# Reading a Nanobody Interface: Trials Against a Bacterial Toxin-Family Protein

The target is the cytotoxic translational repressor of a toxin-antitoxin stability system, from Pseudomonadota; the chain shown may be one domain of it. The binder is a nanobody.

Target sequence: MTWTVILTGRAYKQLKKLPTTIQDLADAAIHDLEAAGPKPMGWDVRKTGDDEYRLRLTYRYRMRYRVVGGQLQIEVFYLGHRKDAYR

Starting binder sequence: QVKLEESGGGLVQAGGSLRLSCAASERIHRLASMAWFRQAPGAEREFVAVIRWRDGSTYYADSVKGRFTISRDNAKVTVYLQMNNLKREDTAVYFCAVAFTSNLLRGPDYYHYWGQGTQVTVSS

In silico complex, binder last:
């Protein structure tokens, strides 16, 4: 089944500020989330809370998201440096 | 903040054509989609058409399919709605909107930024 993946306004602004190579990785990760849901194969994903996840784009960059509406919808709420991911 | 400004509305005879434009204040990321909605007096906002920014894929409401065409111009950061063979039931305020998703979504609640709207009036 296909998952709906939507960015928050904050995450969209963060995405636009990332280096282009990191934006490409985020695009690839989002497509894999759409196809496979919150734990796509090939990505370093860890559960960080109730229905919340962290995906490693590179050593320095993280994507954080949550499953909303019970299933089949993911909200990406963070894209940025690992140092600031939980602040 | 993406600001959206619609233009191109007006009065037109039934059977006629209009082209609406919606200019965005900043570049639209490939992971976003833009859509047109419309609202007639006393009615709920109705989905019209949506375009995925990345590849230009489109989806239309059944009521406008074959008569309306949504398109975009990346260089001008503008989305268009070409409306042909207009009918009295097309009379409405037309809004453009952006959602931060590559999914072609029809629900207005998915859309984060909205324009102020442009009036289209189709006379008999």
């Amino acid at each position: 089944m296909t998952w709906t993946v939507i960015l928050t306004g904050r995450a969209y602004k963060q995405l636009k500020k990332l280096p282009t190579t990191i934006q490409d990785l985020a695009d690839a990760a989002i497509h894999d989330l759409e196809a496979a849901g919150p734990k796509p194969m090939g990505w370093d994903v860890r559960k960080t809370g109730d229905d919340e996840y962290r995906l490693r784009l590179t050593y320095r960059y993280r994507m954080r998201y949550r499953v909303v509406g019970g299933q089949l919808q993911i909200e990406v709420f963070y894209l940025g440096h690992r140092k600031d991911a939980y602040r | 903040q993406v600001k959206l400004e619609e233009s191109g509305g007006g009065l037109v005879q039934a059977g006629g054509s209009l082209r609406l434009s919606c200019a965005a204040s900043e570049r639209i990321h490939r992971l976003a989609s833009m859509a047109w909605f419309r609202q007639a007096p006393g009615a709920e906002r109705e989905f019209v058409a949506v375009i995925r920014w990345r590849d230009g894929s489109t989806y239309y409401a059944d009521s406008v399919k074959g008569r309306f065409t949504i398109s975009r111009d990346n260089a001008k950061v503008t989305v268009y709605l070409q409306m042909n063979n207009l009918k009295r039931e097309d009379t409405a305020v037309y809004f453009c909107a952006v959602a931060f998703t590559s999914n072609l979504l029809r629900g207005p609640d998915y859309y984060h930024y909205w324009g102020q709207g442009t009036q289209v009036t189709v006379s008999s």

## The site

Numbering is sequential along each chain, not an antibody scheme. The structures and outcomes here are all computed; plausible as they may be, none has been measured.

The target offers two kinds of surface. Its helices carry charge, with Lys16 on one side and Asp24, Asp27 and Glu34 on the other, alongside Tyr12 and Leu15. Its edge strand, Thr4 to Leu7, offers backbone and nonpolar side chains.

In the starting model, the binder's CDR1 covers the helices. Glu26 forms a salt bridge with the target's Lys16, Arg30 forms salt bridges with Asp24 and Asp27, and His29 and Leu31 pack nearby. CDR3 follows the strand: Phe100 packs against Leu7, Gly9 and Tyr12, while Thr101, Asn103, Leu105 and Tyr110 line up along Thr4, Val5 and Ile6.

## CDR1, CDR2 and CDR3 over the helices and strand

Problem: Trial 1 makes one substitution in the parent sequence, here the starting design: Arg54→His, in CDR2. Does the change help or hurt?

Solution: It hurts, by a large margin; the variant is much less likely to bind, by the model, and the parent sequence stands. Arg54 makes only slight contact with the target's Asp27 and His31, yet with His54 the model settles on no reliable placement. A likely reason is charge: arginine is reliably positive near an acidic residue, and histidine is mostly neutral.

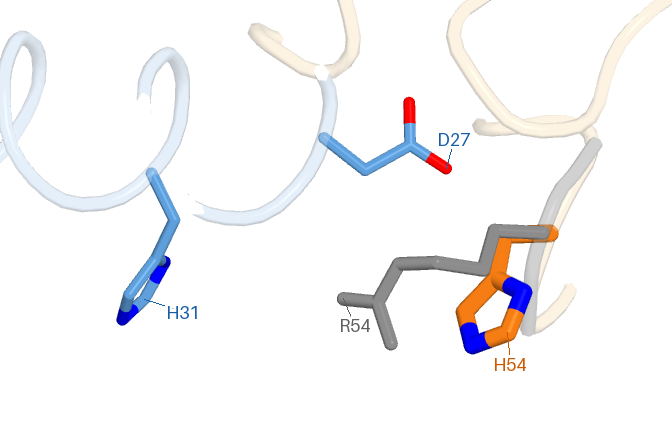
Close-up of Arg54→His, with the old side chain in gray, the new one in orange, and the target's Asp27 and His31 in blue. Here and below, any dashes link polar atoms that lie close in one sampled model; the text counts only contacts that most of the models share.

Problem: Trial 2 combines His29→Trp in CDR1 with Phe100→Tyr and Leu105→Ser in CDR3. How does the trio compare with the parent sequence?

Solution: It underperforms in silico, badly, and is not carried forward. Before the change, His29 packs on the target's Tyr12, Leu15 and Lys16 and hydrogen-bonds to Gln23, Phe100 packs on Leu7, Gly9 and Tyr12, and Leu105 packs on Thr4 and Ile6. Afterward no dependable pose remains. Serine is a poor nonpolar partner for Ile6, which may contribute, but the trial cannot divide the blame.

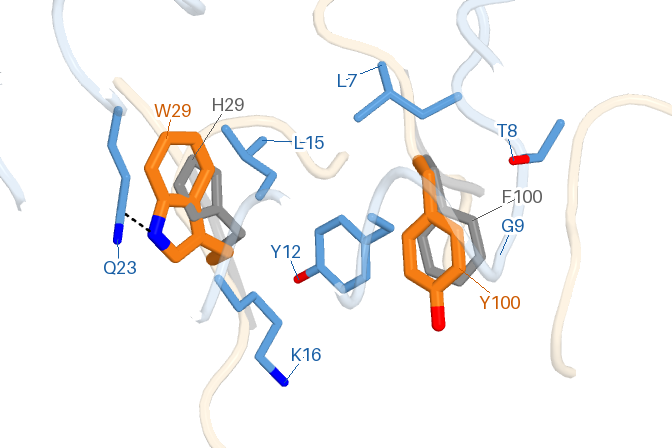
Close-up of His29→Trp and Phe100→Tyr, with the target's Leu7, Tyr12, Leu15, Lys16 and Gln23 among the residues drawn.

Problem: Trial 3 carries Arg30→Tyr in CDR1, plus Asn103→His and His112→Lys in CDR3. Is this a stronger or a weaker binder?

Solution: It is expected to be a much weaker binder, so the starting design remains the parent sequence. Arg30 holds salt bridges with the target's Asp24 and Asp27; Asn103 packs on Thr4 and hydrogen-bonds to the backbone of Val5; His112 only grazes Gly9. The model cannot place the variant with confidence. Tyrosine cannot replace arginine's positive charge, a plausible cause, though the other two substitutions may share it.

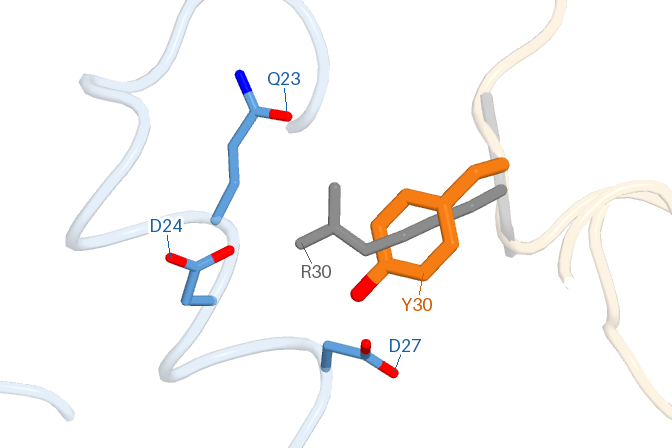
Close-up of Arg30→Tyr, the variant laid onto the earlier design's pose, with the target's Gln23, Asp24 and Asp27.

Problem: Trial 4 puts Arg30→Leu in CDR1 together with Phe100→Trp and Leu105→Ile in CDR3. What does the model make of it?

Solution: It ranks this variant far below the parent sequence, which is kept. The salt bridges from Arg30 to Asp24 and Asp27, the Phe100 packing and the Leu105 contacts with Thr4 and Ile6 all give way to an uncertain pose. As with tyrosine, leucine at position 30 offers the two acids no charge. Whether that, the larger tryptophan or the isoleucine matters most is unresolved.

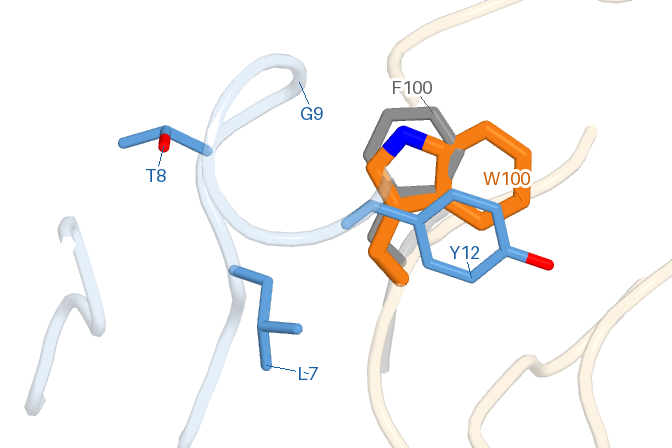
Close-up of Phe100→Trp, with the target's Leu7, Thr8, Gly9 and Tyr12.

## The CDR3 stretch along the strand

Problem: Trial 5 makes three substitutions in CDR3: Ser102→Gly, Asn103→Gln and Gly107→Arg. Where does this leave the design?

Solution: Well ahead: the variant is much more likely to bind, by the model, and becomes the new parent sequence. Gln103 hydrogen-bonds through its side chain to the backbone of both Trp3 and Val5 and packs on Glu34, where Asn103 reaches only Val5's backbone and packs on Thr4. Glutamine's extra length may explain the wider reach. Gly102 still only brushes Glu34, and Arg107 has no steady contact. Elsewhere, Arg54 gains a salt bridge with Asp27 and Tyr110 packs on Thr4, while Thr101 loses its packing on Ile6. The gain belongs to the set, not to any one member.

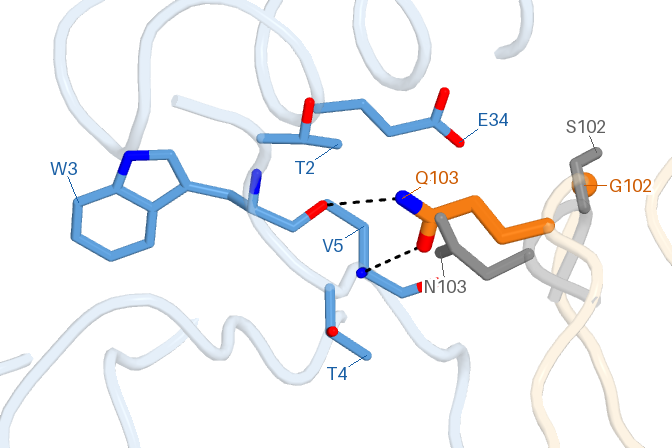
Close-up of Ser102→Gly and Asn103→Gln, with the target's Thr2, Trp3, Thr4, Val5 and Glu34.

Problem: Trial 6 starts from that new parent sequence and makes His29→Ser and Leu31→Thr in CDR1 and Gln103→Ser in CDR3. Better or worse?

Solution: Much worse, by prediction, and the variant is dropped. Ser29 keeps the backbone hydrogen bond to Tyr12 but loses the one to Gln23 and the packing on Leu15 and Lys16. Thr31 trades Asp27 for Ile30, and Ser103 retains only light contact. Arg54 now pairs with Glu34, and Thr101 regains Ile6, but Leu105 loses Ile6 and Tyr110 loses Thr4. The smaller side chains probably cover less of the target; their separate effects are not visible here.

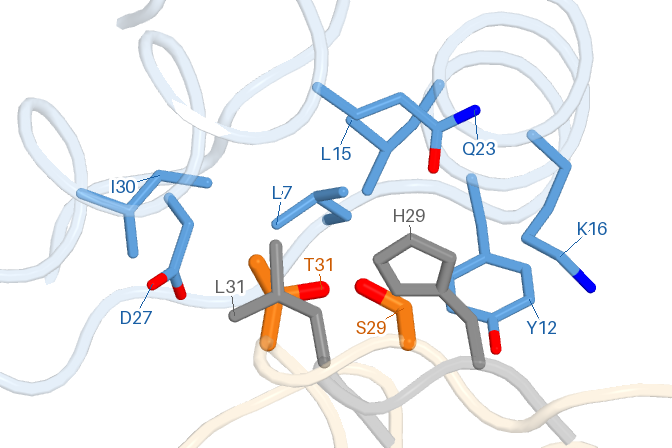
Close-up of His29→Ser and Leu31→Thr, with the target's Tyr12, Leu15, Lys16, Gln23, Asp27 and Ile30 among the residues drawn.

Problem: Trial 7 makes Gln103→Ser alone. What happens when only this CDR3 side chain changes?

Solution: The variant underperforms in silico by a wide margin, and Gln103 stays. Its hydrogen bonds to the backbone of Trp3 and Val5 disappear, as does its packing on Glu34, leaving faint contact. New packing by Leu31 on Ile30 and Thr101 on Ile6 does not compensate, and Tyr110 loses Thr4. Serine is probably too short to do glutamine's work. This substitution alone is enough for a large predicted loss, so the other two in Trial 6 need not be at fault.

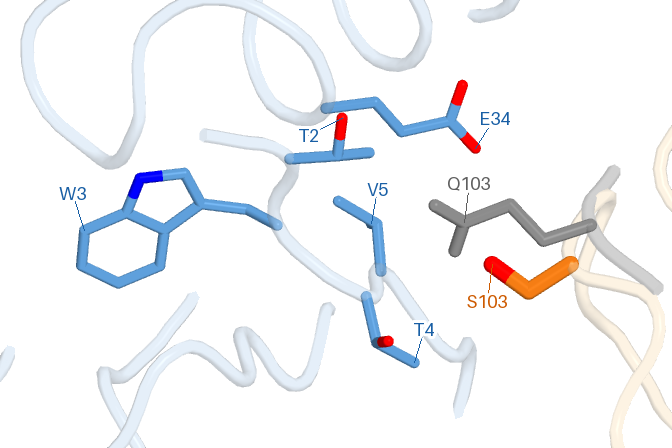
Close-up of Gln103→Ser, with the target's Thr2, Trp3, Thr4, Val5 and Glu34.

Problem: Trial 8 combines Glu26→Asp and Leu31→His in CDR1 with Thr101→Ser in CDR3. Do these fairly conservative swaps matter?

Solution: They do: the variant is less likely to bind, by the model, though the drop is smaller than in the previous trial. The parent sequence does not change. Asp26 keeps the negative charge but loses the salt bridge with Lys16, perhaps because it is shorter. His31 gains a hydrogen bond to Asp27 and packing on Ile30, and Ser101 keeps the hydrogen bond to Val5's backbone while adding contact with Ile6. The lost salt bridge is a candidate cause, not a proven one.

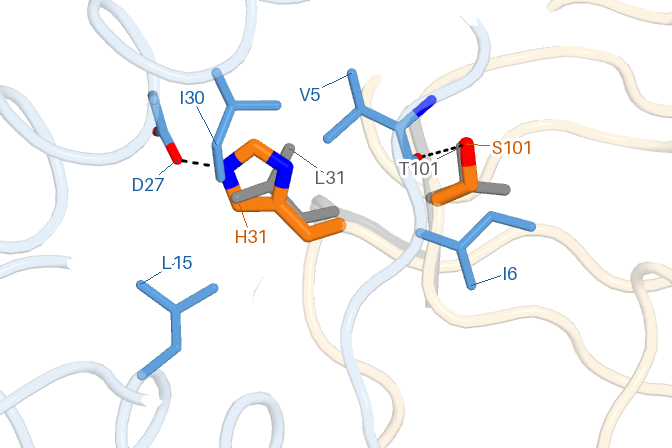
Close-up of Leu31→His and Thr101→Ser, with the target's Val5, Ile6, Leu15, Asp27 and Ile30.

## Around Tyr12 and Asp27

Problem: Trial 9 makes a single CDR1 substitution, Ala32→Ser. Can one added hydroxyl group shift the prediction?

Solution: It can. The variant outperforms its parent in silico and takes its place as the parent sequence. Yet alanine and serine both make only light contact with the target's Tyr12, and no new hydrogen bond appears in this model. The contacts therefore do not explain the gain.

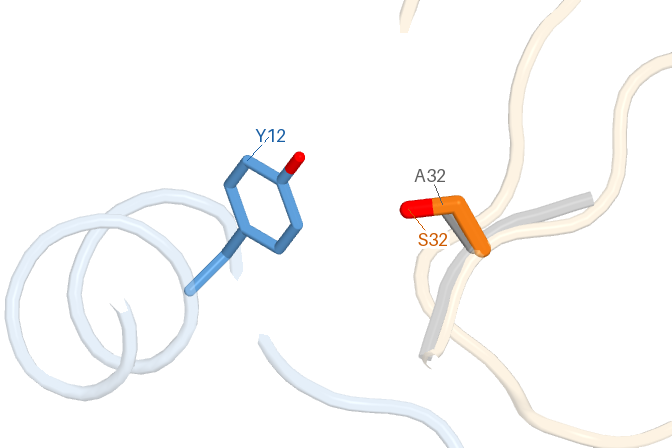
Close-up of Ala32→Ser, with the target's Tyr12.

Problem: Trial 10 brings together Glu26→Pro and Ser32→Arg in CDR1 and Tyr110→Lys in CDR3. How does the model rate the combination?

Solution: Far lower than the parent sequence, which is retained. Glu26 had its salt bridge with Lys16, Ser32 its light touch on Tyr12, and Tyr110 its packing on Thr4, Ile6 and Gln73. None of these can be traced in the variant, whose pose is unreliable. Proline cannot supply the negative charge that pairs with Lys16, one possible factor among three.

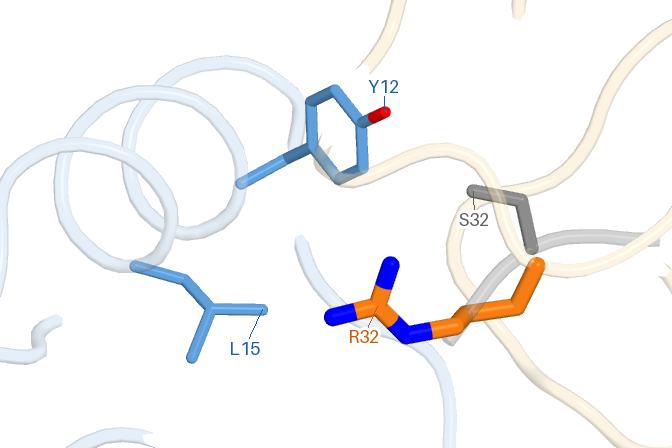
Close-up of Ser32→Arg, the variant laid onto the earlier design's pose, with the target's Tyr12 and Leu15.

Problem: Trial 11 makes Gly102→Lys in CDR3, near the target's acidic residues. Does the added positive charge pay off?

Solution: No; this is expected to be a weaker binder, and Gly102 is kept. The result is instructive because the contacts look richer. Gly102 merely brushes Glu34, whereas Lys102 forms a salt bridge with Asp27 and a hydrogen bond to its backbone, and Thr101 packs on Ile6. Nothing in the contacts accounts for the decline. A new salt bridge is no guarantee of a better prediction.

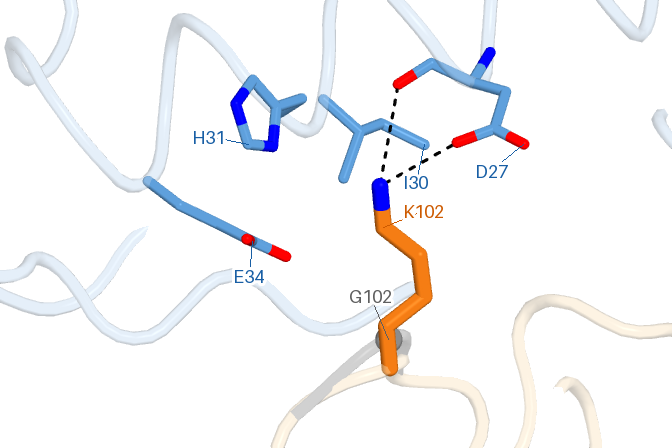
Close-up of Gly102→Lys, with the target's Asp27, Ile30, His31 and Glu34.

Problem: Trial 12 tests Phe100→Tyr in CDR3 by itself. What does the ring's added hydroxyl group do?

Solution: Very little; the two designs rank about level, and the parent sequence keeps Phe100. Tyr100 preserves the backbone-to-backbone hydrogen bond with Leu7 and the packing on Leu7, Gly9 and Tyr12, while Ser32 gains a hydrogen bond to Tyr12. The retained aromatic ring likely explains the tolerance. The same substitution was part of Trial 2, so its partners there look more suspect, although the parent sequence has since changed.

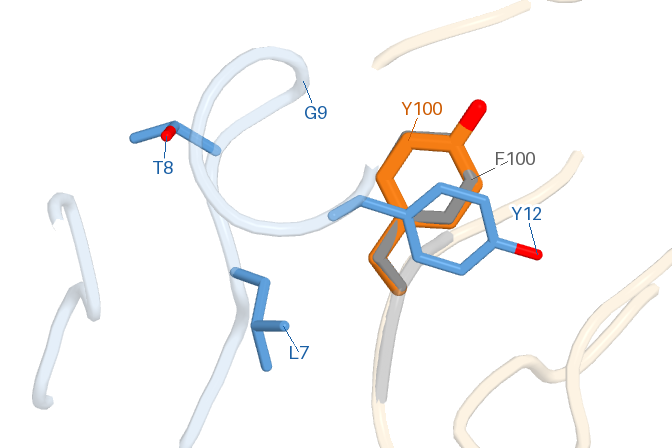
Close-up of Phe100→Tyr, with the target's Leu7, Thr8, Gly9 and Tyr12.

Problem: Trial 13 makes Ser32→Thr in CDR1. Does the extra methyl group matter?

Solution: Hardly, by the model: the outcome is a near tie, and Ser32 remains. Thr32 gains a hydrogen bond to the target's Tyr12, where Ser32 makes only light contact, but the ranking does not move. Both are small side chains with a hydroxyl group, which fits their similar showing.

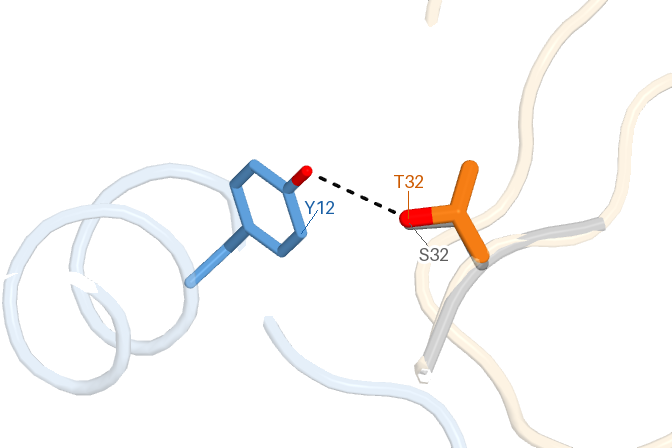
Close-up of Ser32→Thr, with the target's Tyr12.

## The end of CDR3, Arg54 and Phe100

Problem: Trial 14 places His112→Asp near the end of CDR3. Is an acid acceptable there?

Solution: Apparently not. The variant is much less likely to bind, by the model, and is set aside. His112 lightly touches Ile6, Leu7, Thr8 and Gly9; Asp112 has no steady contact with the target. A new hydrogen bond from Ser32 to Tyr12 does not rescue it. A negative charge beside this largely uncharged stretch may be unfavorable.

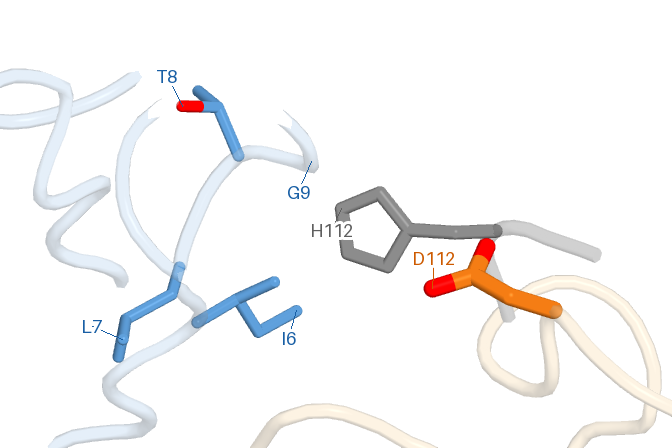
Close-up of His112→Asp, with the target's Ile6, Leu7, Thr8 and Gly9.

Problem: Trial 15 returns to CDR2 with Arg54→Leu alone. Can a nonpolar side chain stand in for arginine?

Solution: Not in this model, which rates the variant far below the parent sequence; Arg54 stays. Its salt bridge with Asp27 vanishes, and Leu54 finds no steady contact of its own, even as Thr101 packs on Ile6. Loss of the positive charge is the likely reason, in keeping with the poor result for histidine in Trial 1.

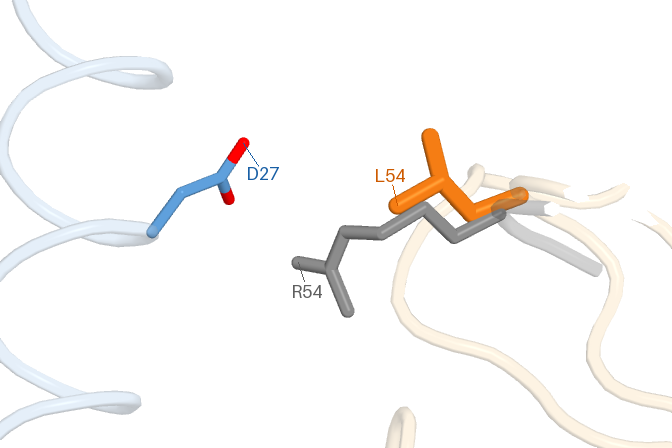
Close-up of Arg54→Leu, with the target's Asp27.

Problem: Trial 16 joins Arg54→Tyr in CDR2 to Phe100→Trp and Thr101→Phe in CDR3. What is the effect of three aromatic replacements?

Solution: A steep predicted loss, with the parent sequence again retained. Arg54's salt bridge with Asp27, Phe100's packing and Thr101's hydrogen bond to the backbone of Val5 give way to a pose the model cannot fix. Tyrosine, like leucine, brings no positive charge to Asp27. That may be part of the answer, but the CDR3 changes are not cleared.

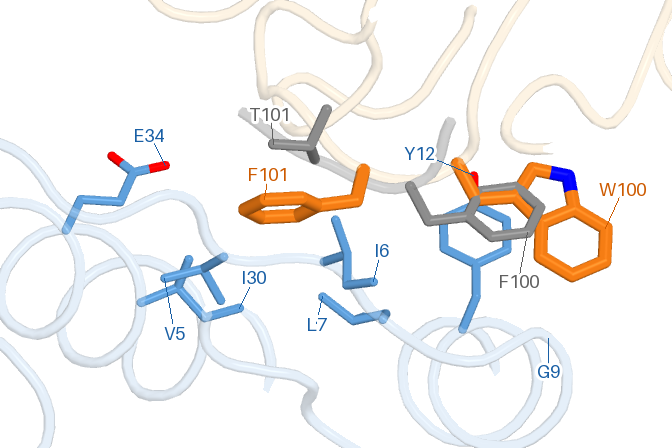
Close-up of Phe100→Trp and Thr101→Phe, with the target's Val5, Ile6, Leu7, Gly9, Tyr12, Ile30 and Glu34.

Problem: Trial 17 makes Ile28→Leu and Met34→Leu in CDR1 and His112→Gln in CDR3. How does this set fare?

Solution: It is expected to be a stronger binder than its parent, and it becomes the parent sequence. Gln112 hydrogen-bonds through its side chain to the backbone of Leu7, where His112 had only light contacts. Leu28 still just grazes Tyr12, and position 34 has no steady contact before or after. Arg30 also packs on Asp27, and Ser32 hydrogen-bonds to Tyr12. Glutamine's polar, uncharged side chain suits exposed backbone, a reasonable but untested explanation, since the three changes arrive together.

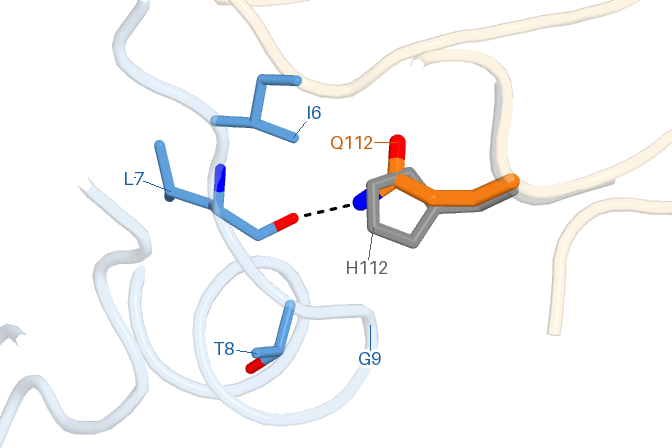
Close-up of His112→Gln, with the target's Ile6, Leu7, Thr8 and Gly9.

Problem: Trial 18 makes Phe100→Lys in CDR3. Is the backbone hydrogen bond at this position enough without the ring?

Solution: It seems not: the variant underperforms heavily in silico, and Phe100 is kept. Lys100 holds the backbone-to-backbone hydrogen bond with Leu7, still packs on Leu7, Gly9 and Tyr12, and even adds Thr8. Arg27 loses its backbone hydrogen bond to Lys16. The contact list shows only a small loss, so the likelier reason is a charged chain replacing an aromatic ring against Leu7 and Tyr12.

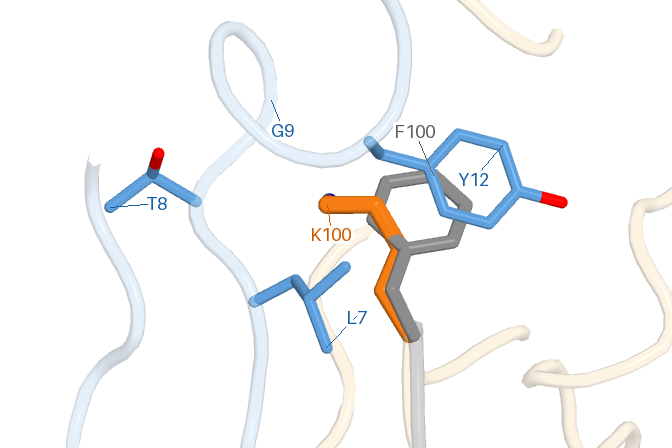
Close-up of Phe100→Lys, with the target's Leu7, Thr8, Gly9 and Tyr12.

Problem: Trial 19 combines Glu26→Tyr in CDR1 with Phe100→His and Leu105→Ile in CDR3. Does the binder hold its position?

Solution: It does not; the pose shifts, and the variant is much less likely to bind, by the model. The parent sequence is unchanged. Tyr26 and Ile105 have no steady contact, replacing a salt bridge with Lys16 and packing on Thr4 and Ile6. His100 lightly touches Gly42 and Trp43 instead of packing on Leu7, Gly9 and Tyr12, and Arg27's backbone hydrogen bond to Lys16 is gone. Tyrosine lacks the charge to pair with Lys16, but no single substitution can be held responsible.

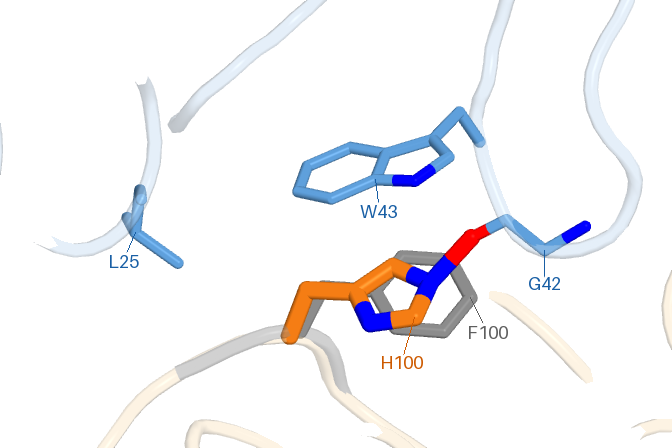
Close-up of Phe100→His, the old binder laid onto the new pose, with the target's Leu25, Gly42 and Trp43.

## The complete interface

The overall best is the variant from Trial 17, which also carries the changes from Trials 5 and 9. The model ranks it far above the starting design and predicts its interface with confidence.

Final binder sequence: QVKLEESGGGLVQAGGSLRLSCAASERLHRLSSLAWFRQAPGAEREFVAVIRWRDGSTYYADSVKGRFTISRDNAKVTVYLQMNNLKREDTAVYFCAVAFTGQLLRRPDYYQYWGQGTQVTVSS

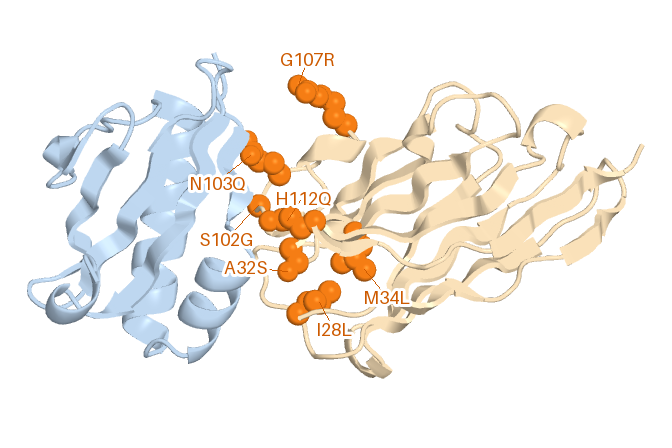
The whole final complex, with the target in pale blue, the binder in pale orange, and side chains that differ from the start as orange spheres.

## What this target wants from a binder

The predictions favor positive charge facing the target's acidic helix. Arg54 is the clearest case: histidine and leucine each fail alone, and tyrosine fails in company. Arg30, which pairs with Asp24 and Asp27, probably follows the same rule, but it was replaced only within groups. Extra charge is not automatically useful, as Gly102→Lys shows. On the other side, Glu26 suits Lys16; aspartate, proline and tyrosine all accompany losses there, always alongside other changes.

Position 100 favors a phenylalanine or tyrosine ring against Leu7 and Tyr12. Lysine is poor there by itself; tryptophan and histidine appear only in losing combinations.

Along the strand, the predictions favor side chains that can hydrogen-bond to backbone. Gln103 clearly beats serine, while its advantage over asparagine comes from a group of changes. At position 112, glutamine arrives in a winning group, aspartate fails alone, and lysine fails in a group, so a neutral side chain looks safer than a charged one. Leu105 and Tyr110 supply nonpolar and aromatic packing on Thr4 and Ile6 and are best left alone, though neither was tested singly.

At position 32, facing Tyr12, a small hydroxyl side chain is favored: serine improves on alanine, and threonine matches serine. His29 and Leu31 make broad helix contacts worth preserving, but their individual importance remains open.